Designing a minibinder for a cyanobacterial CheW-like protein

How can a small protein cover hydrophobic side chains while accommodating the charged ones around them? That is the problem at this site on a CheW-like domain-containing protein from Cyanophyceae, where tryptophans, leucines and valines lie among acidic and basic residues. Every structure and outcome here is computed, and none is measured.

The target sequence: MQVKSLTAYKFHSSQIVYLEYENARLYGEVIEFVESRQVCWVRPLILAVPAIGSDLLPLISLENLTLYDLRQGADLLLPACLFQEAIDSEVIPLLVELNNPETQLVSKADTHQQLRHFINQVWEAYKSEFQAS

The starting 84-residue binder: SPEVRVIKSIGGRVAFEYTLDDGLVAYIAYDPDRPSSQQLDDEDGRARVRHYLPDGSYLDVTIERDPDDPDEVEVEAEYHPPRQ

The predicted pose of the binder on its target:
């Protein structure tokens, strides 16, 4: 760890993390940290997107979020600096809502499209983190 | 020299990078035990997957394990540009 340069990113296996861009959050479980490239192997759980027409509400408000269940999707390998630690109290209610039988689930195709769109936004916004070194 | 490089291979999981023509790097994770992988074939230590990049291009990736050392893998990728 370099003490005085950039923050050394240390993520542990099984730790829950999120990547936030434009008020949407991608939550996932850390499977592996690839130290040589400072990238994090993340198994996705949830993409939480502010509902259309909703505004600047507090961080977590289920009625104002569209939830996409990512637990059946592919793993992601992304620069570790893009992630932050998630707190159980913010993740558990989202998982409970996804498992609620009364919840109208988004189709797999729409979920895939939303995730791809989110990753594309992250890629475009943070291109410097995807440059070869 | 290859555009693709294995950056970690352990316990059946493989992480690799693909360097694009503009110098950007895509990172790809493959786990044969994950049912959601776009695994096209896995036979005799050889796996084939399709990985989509954010711009709509994709990589067709072949991962081949050494039968004598399962942590020794070779990766080949074929790049397919975005559709018009």
């Amino acid at each position: 760890m370099q003490v005085k340069s950039l923050t050394a990113y240390k993520f542990h296996s099984s730790q829950i993390v999120y990547l936030e861009y434009e008020n949407a959050r991608l939550y996932g479980e850390v499977i592996e940290f690839v130290e040589s490239r400072q990238v994090c192997w993340v198994r996705p759980l949830i993409l939480a997107v502010p509902a259309i027409g909703s505004d600047l509400l507090p961080l977590i408000s289920l009625e104002n979020l569209t939830l996409y269940d990512l637990r059946q999707g592919a793993d992601l390998l992304l620069p570790a600096c893009l992630f932050q630690e998630a707190i159980d109290s913010e993740v558990i209610p989202l998982l409970v809502e996804l498992n609620n039988p009364e919840t109208q689930l988004v189709s797999k195709a729409d979920t895939h499209q939303q995730l791809r769109h989110f990753i594309n936004q992250v890629w475009e916004a943070y291109k410097s983190e995807f440059q070869a070194s | 020299s290859p555009e693709v490089r294995v950056i970690k291979s352990i316990g059946g999981r493989v992480a690799f990078e693909y360097t694009l023509d503009d110098g950007l790097v895509a990172y790809i994770a493959y786990d044969p035990d994950r049912p959601s992988s776009q695994q096209l074939d896995d036979e005799d230590g050889r796996a084939r997957v399709r990985h989509y990049l954010p711009d709509g291009s994709y990589l067709d990736v072949t991962i081949e394990r050494d039968p004598d050392d399962p942590d020794e893998v070779e990766v080949e990728a074929e790049y397919h540009p975005p559709r018009q």

Each variant is made from, and compared with, the best design so far, called the baseline.

1. What happens on changing binder Tyr27 to Leu, in the third strand? The mutation is predicted to improve binding. Tyrosine lies against target Arg37, Val39 and Leu77; leucine gives up Arg37 but adds Leu78, Pro79 and Phe130. A compact nonpolar side chain probably fits this hydrophobic patch better. This becomes the baseline.

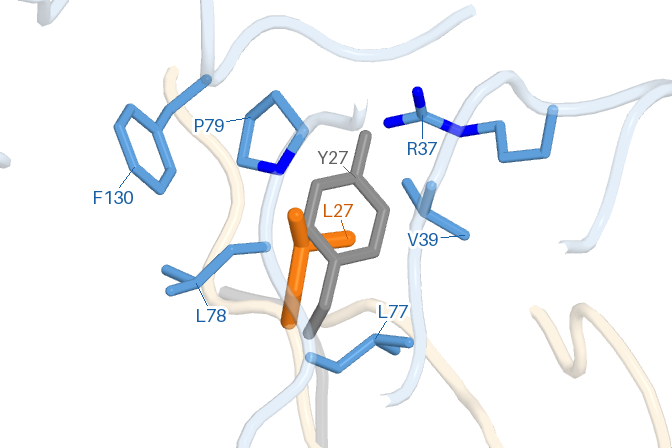
Tyr27 to Leu, with the old side chain gray, the new one orange, and target residues, including Val39, Leu77 and Phe130, blue. Dashes in these pictures mark polar contacts in a single prediction; the description keeps to bonds found in a majority of the models.

2. Does changing Ser37 to Asp, in a binder loop, matter? Predicted binding stays about the same. Serine only grazes target His112, and aspartate rests against it without evident benefit. The mutation is not kept.

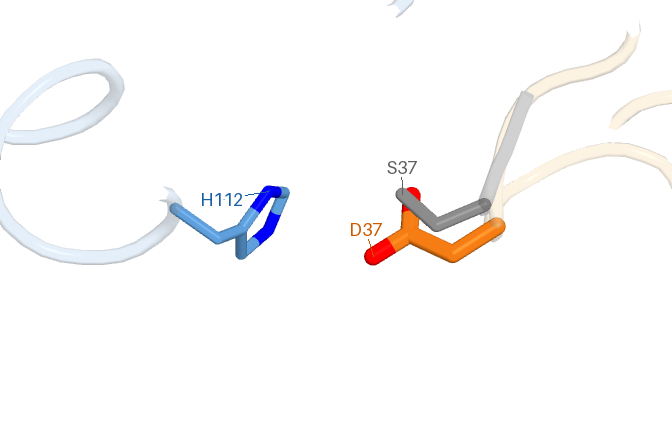
Ser37 to Asp beside target His112.

3. What about its neighbour, Ser36 to Asn? The calculation has no clear preference. Either side chain sits against target Ala74, and serine stays.

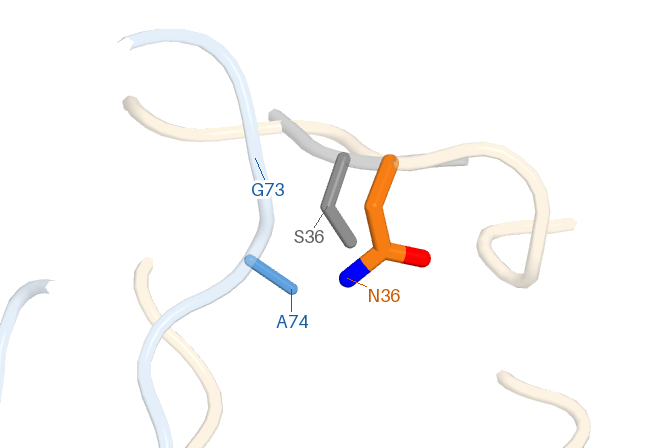
Ser36 to Asn beside target Gly73 and Ala74.

4. How does the binder fare with Glu17 to Leu, Arg34 to Asn and Pro54 to Ala? The variant is strongly disfavored by the calculation and cannot be placed reliably. In the baseline, strand residue Glu17 pairs with target Arg37, and loop residue Pro54 meets target Asn120 and Trp123. Binder Arg34, also in a loop, pairs with target Asp75 and hydrogen-bonds to the backbone of Arg71 and Gly73. Removing those charges plausibly hurts, though no mutation is isolated.

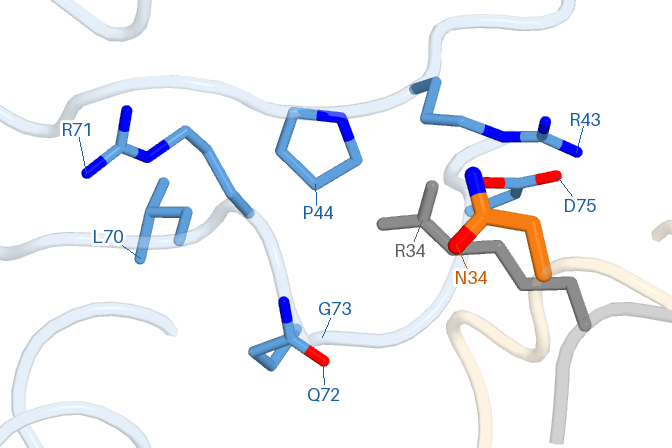
Arg34 to Asn, overlaid on the baseline pose near target Arg71, Gly73 and Asp75.

5. What follows from Val14 to Trp, Val25 to Trp and Gly56 to Trp, all in binder strands? They are predicted to impair binding greatly. Position 14 still only brushes target Trp41, while Trp56 newly reaches target Arg116. Position 25 loses its backbone hydrogen bond to target Phe130 and its contact with Ala132, and nearby packing on Trp123, Lys127 and Leu78 is reduced. The combined bulk may unsettle this region.

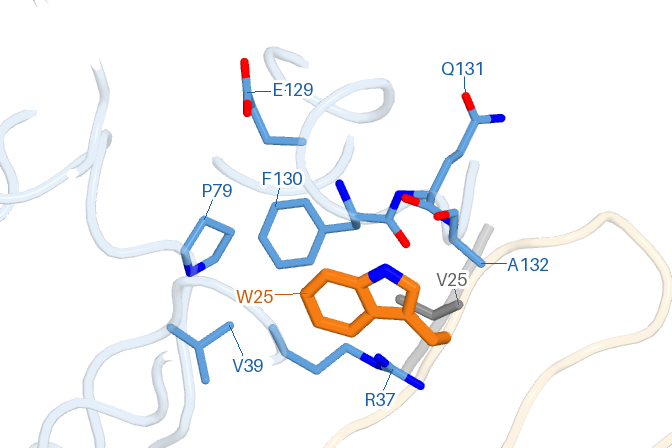
Val25 to Trp near target Phe130, Gln131 and Ala132.

6. What does Arg13 to Phe do in the binder's second strand? The calculation strongly disfavors it and finds no dependable bound arrangement. Arginine lies on target Trp41 and forms a salt bridge with Glu32. Phenylalanine could offer packing but no charge, suggesting that arginine's polar tip or flexible reach matters.

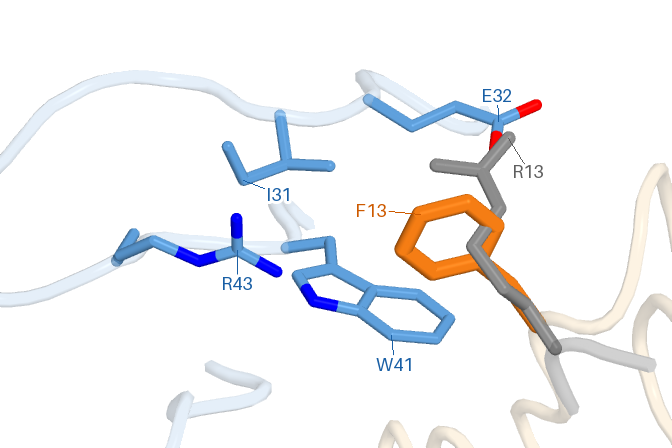
Arg13 to Phe, overlaid on the baseline pose near target Glu32 and Trp41.

7. Suppose the binder takes Lys8 to Asn, Leu24 to Ile and Arg34 to Gln? A large impairment of binding is predicted. Asn8 trades a salt bridge with target Glu32 for a hydrogen bond, and Ile24 retains contact with target Trp123 and Lys127. Gln34 keeps the bond to target Gly73 but loses those to Arg71 and Asp75. The missing salt bridges are plausible causes, but their effects cannot be separated.

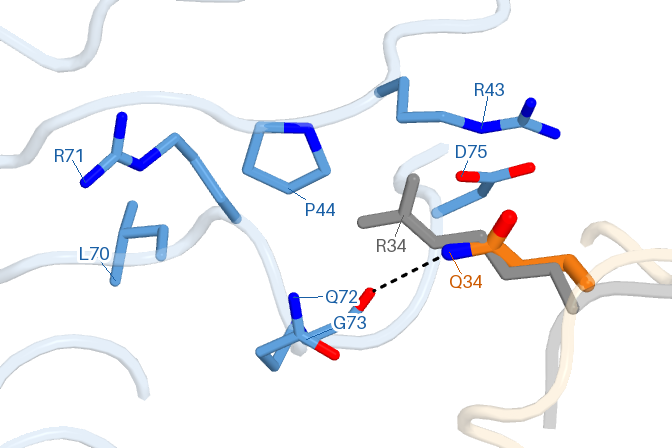
Arg34 to Gln near target Arg43, Gly73 and Asp75.

8. How do Ile7 to Leu and Lys8 to Tyr, in the binder's first strand, combine with Asp33 to Asn in a loop? Predicted binding is essentially unchanged. Leu7 loses target Val34, which Tyr8 picks up while hydrogen-bonding to target Glu32; position 33 makes no lasting contact. The salt bridge from Lys8 thus seems dispensable in this combination. The baseline stands.

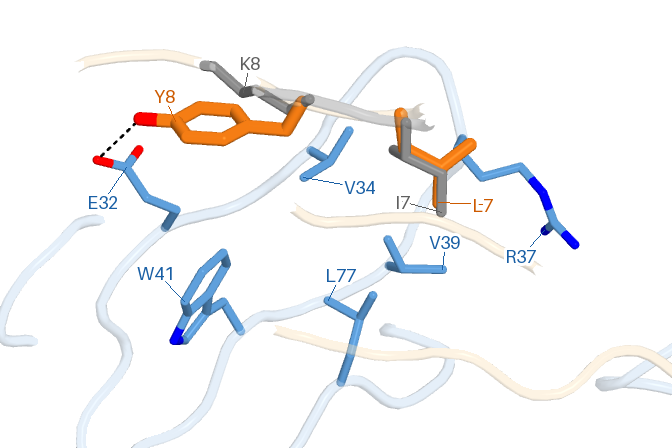
Ile7 to Leu and Lys8 to Tyr near target Glu32, Val34 and Arg37.

9. What comes of Ala29 to Trp, in the binder's third strand? It is predicted to impair binding. Alanine touches target Trp41; tryptophan adds Ala74, Asp75 and Leu77, with a hydrogen bond to the Asp75 backbone. However, binder Arg34 loses its bond to target Arg71, and binder Ser36 and Tyr52 lose packing. The large ring may gain its contacts at the expense of others.

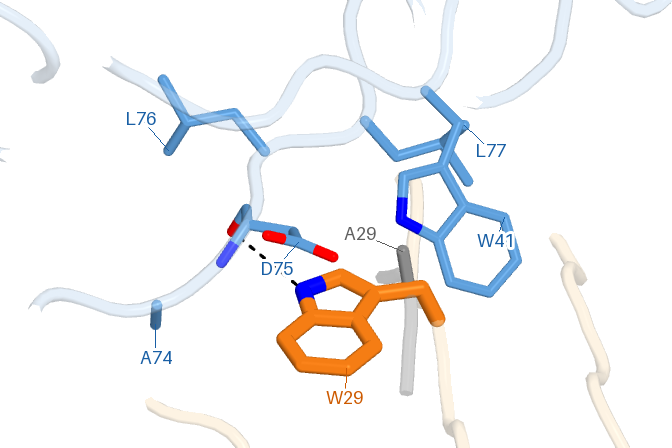
Ala29 to Trp near target Trp41, Asp75 and Leu77.

10. What is the effect of binder Leu24 to Asp, Ser37 to Glu and Gln38 to Asn? The set is favored by the calculation. On the third strand, Asp24 preserves packing with target Trp123 and Lys127 and adds a salt bridge to that lysine. In the loop, faint contacts with target His112 become packing by Glu37 and a hydrogen bond from Asn38. Binder Val25 shifts its backbone hydrogen bond from target Phe130 to Trp123. Better polar pairing may explain the gain, which belongs to the set as a whole. All three enter the baseline.

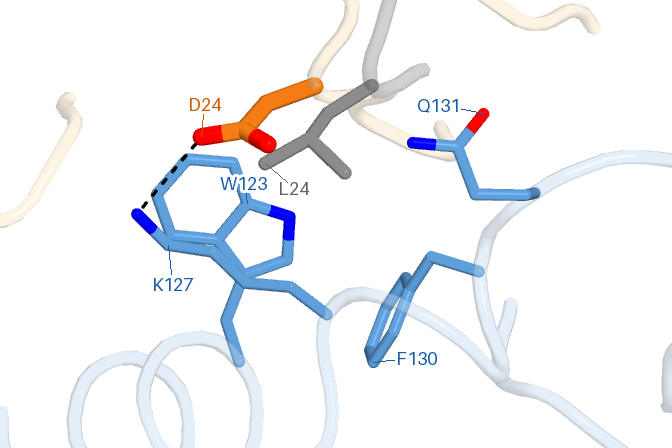
Leu24 to Asp near target Trp123 and Lys127.

11. How does binder Ser36 to Asn behave beside these new loop residues? It leaves predicted binding about level. Contact with target Ala74 persists, although binder Leu27 loses target Val39. Serine is retained.

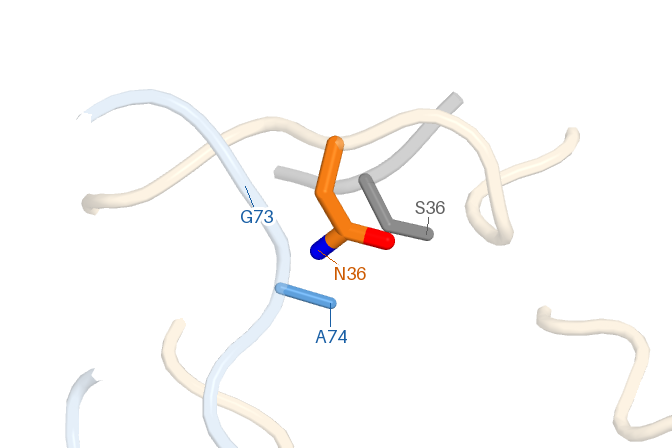
Ser36 to Asn next to target Gly73 and Ala74.

12. What about Ile28 to Met, Ala29 to Lys and Leu53 to Tyr, in the binder's strands? The variant is heavily disfavored by the calculation, and its placement is uncertain. In the baseline, Ile28 skims target Leu77, Ala29 meets target Trp41 and Asp75, and Leu53 rests on target Trp123. Crowding at position 29 is possible, but no reliable new contacts are available to show it.

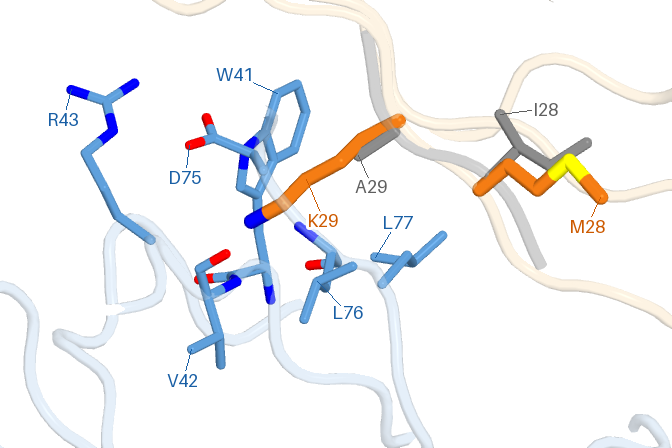
Ala29 to Lys and Ile28 to Met, overlaid on the baseline pose near target Trp41, Asp75 and Leu77.

13. Do binder Leu20 to Phe, Ser36 to Asn and Thr62 to Val make a difference? Hardly any is predicted. Phe20, in the second strand, meets target Trp123 as leucine does, Asn36 stays on target Ala74, and position 62 has no stable partner. None is carried forward.

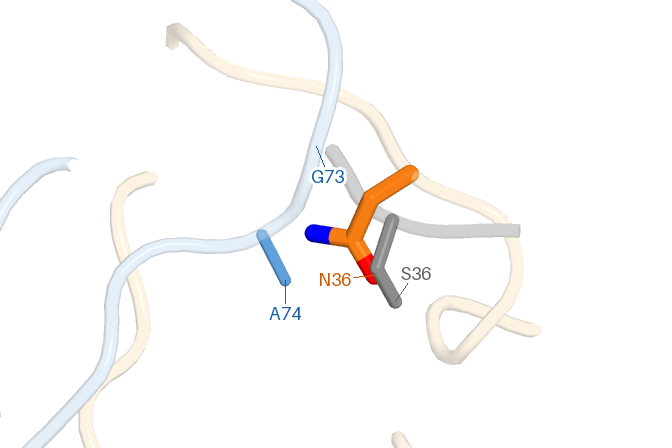
Ser36 to Asn with target Gly73 and Ala74.

14. What does binder Ile7 to Leu do alone? The calculation rates it about equal to the baseline. Leucine keeps target Arg37 but loses Val34, suggesting that this particular contact contributes little. Isoleucine remains.

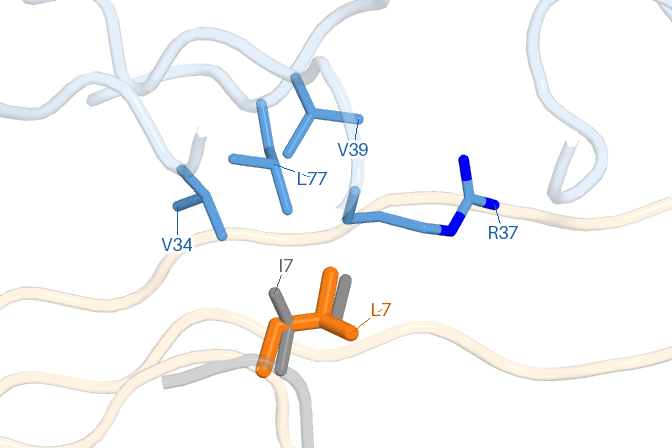
Ile7 to Leu near target Val34 and Arg37.

15. How does the binder respond to Lys8 to Arg, Ala29 to Gly and Pro54 to Lys? Together they are predicted to impair binding. Arg8 maintains the salt bridge with target Glu32, and Lys54 adds one with target Glu124. Gly29, however, scarcely reaches target Trp41, and binder Ala15 loses target Leu77. Reduced packing, or a looser backbone from adding glycine and removing proline, may outweigh the new charge pair.

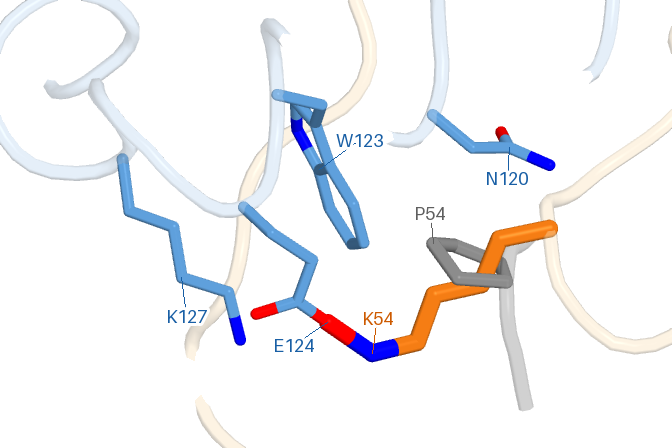
Pro54 to Lys near target Asn120, Trp123 and Glu124.

16. What if binder Ile7 to Leu comes with Gln39 to Val and Asp42 to Lys? Predicted binding barely moves. Leu7 again keeps target Arg37 without Val34, while loop position 39 and strand position 42 have no consistent target contact before or after. The baseline is unchanged.

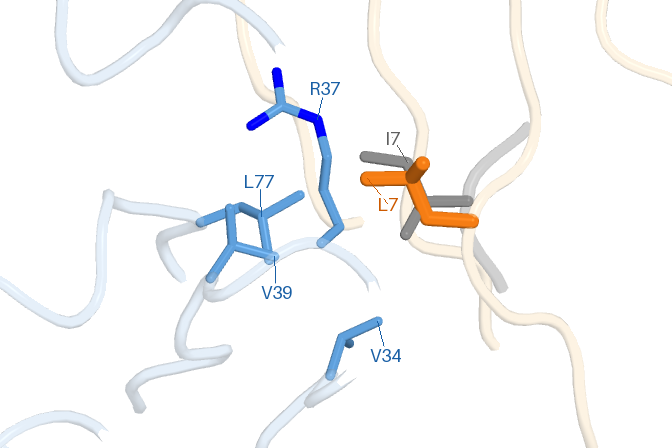
Ile7 to Leu with target Val34, Arg37 and Val39.

17. Does Arg65 to Ile, in the binder's sixth strand, register? It is roughly neutral in the calculation, probably because neither side chain steadily engages the target. Arginine stays.

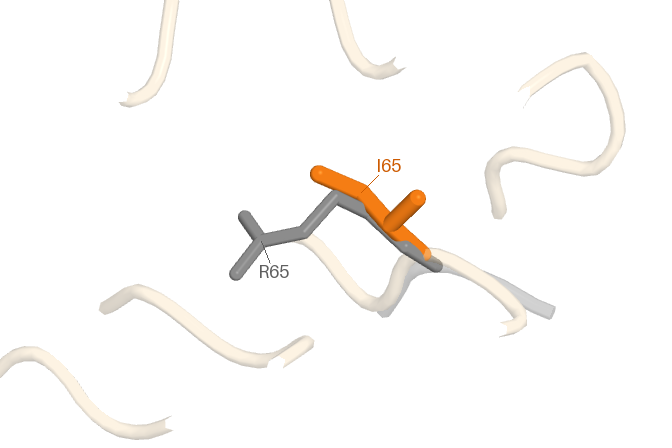
Arg65 to Ile, with no target residue close enough to draw.

18. What results from Glu17 to Tyr, in the binder's second strand? The mutation is predicted to impair binding severely. Tyrosine lies against target Arg37 and hydrogen-bonds to it, but the salt bridge is gone. Binder Gly23 and Val25 also switch backbone hydrogen-bond partners, and Asp24 loses packing with target Lys127. A neutral hydrogen bond apparently cannot replace the negative charge here.

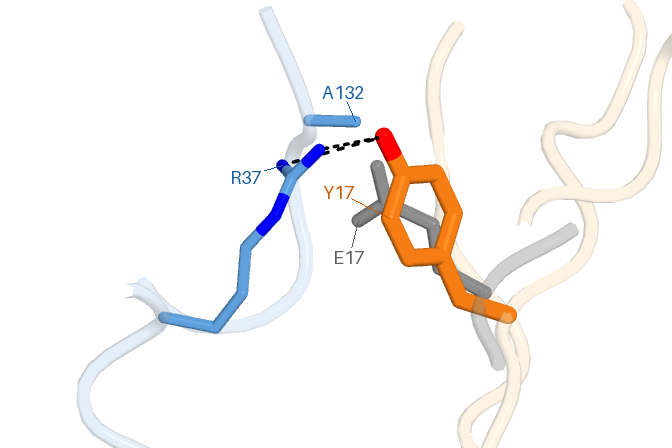
Glu17 to Tyr near target Arg37 and Ala132.

The best design overall is variant 10, which is predicted to improve binding over the start. It carries Tyr27 to Leu, Leu24 to Asp, Ser37 to Glu and Gln38 to Asn.

Its sequence: SPEVRVIKSIGGRVAFEYTLDDGDVALIAYDPDRPSENQLDDEDGRARVRHYLPDGSYLDVTIERDPDDPDEVEVEAEYHPPRQ

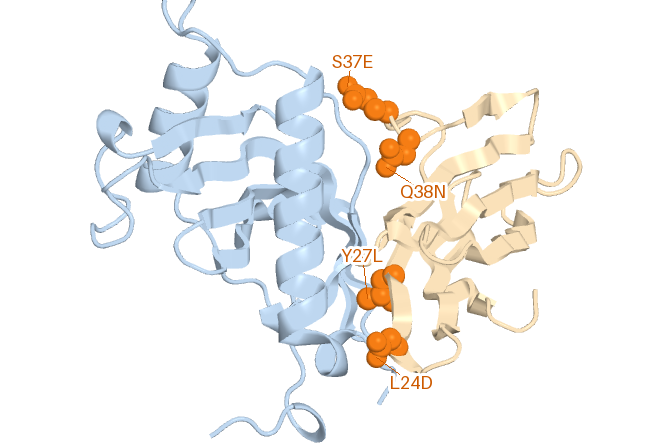
The final complex, with the target pale blue, the binder pale orange and the side chains that differ from the start as orange spheres.

What, then, does this target want? The predictions favor compact nonpolar side chains on the binder's third strand: leucine at 27 against target Val39, Leu77 and Phe130, and alanine at 29 against target Trp41. Around them, they favor binder Glu17 opposite target Arg37, binder Arg13 on target Trp41 and, judging only from combined mutations, binder Arg34 opposite target Asp75. Binder Asp24, Glu37 and Asn38 are favored as a group, facing target Lys127 and His112.

The calculation tolerates the conservative swaps at binder positions 7 and 36. It argues against aromatic replacements for Arg13 or Glu17, against tryptophan at 29 and, less certainly, against glycine or lysine at 29 and bulk at 25. Extra contacts appear to offer little when they cost a key charge pair or disturb neighbouring packing.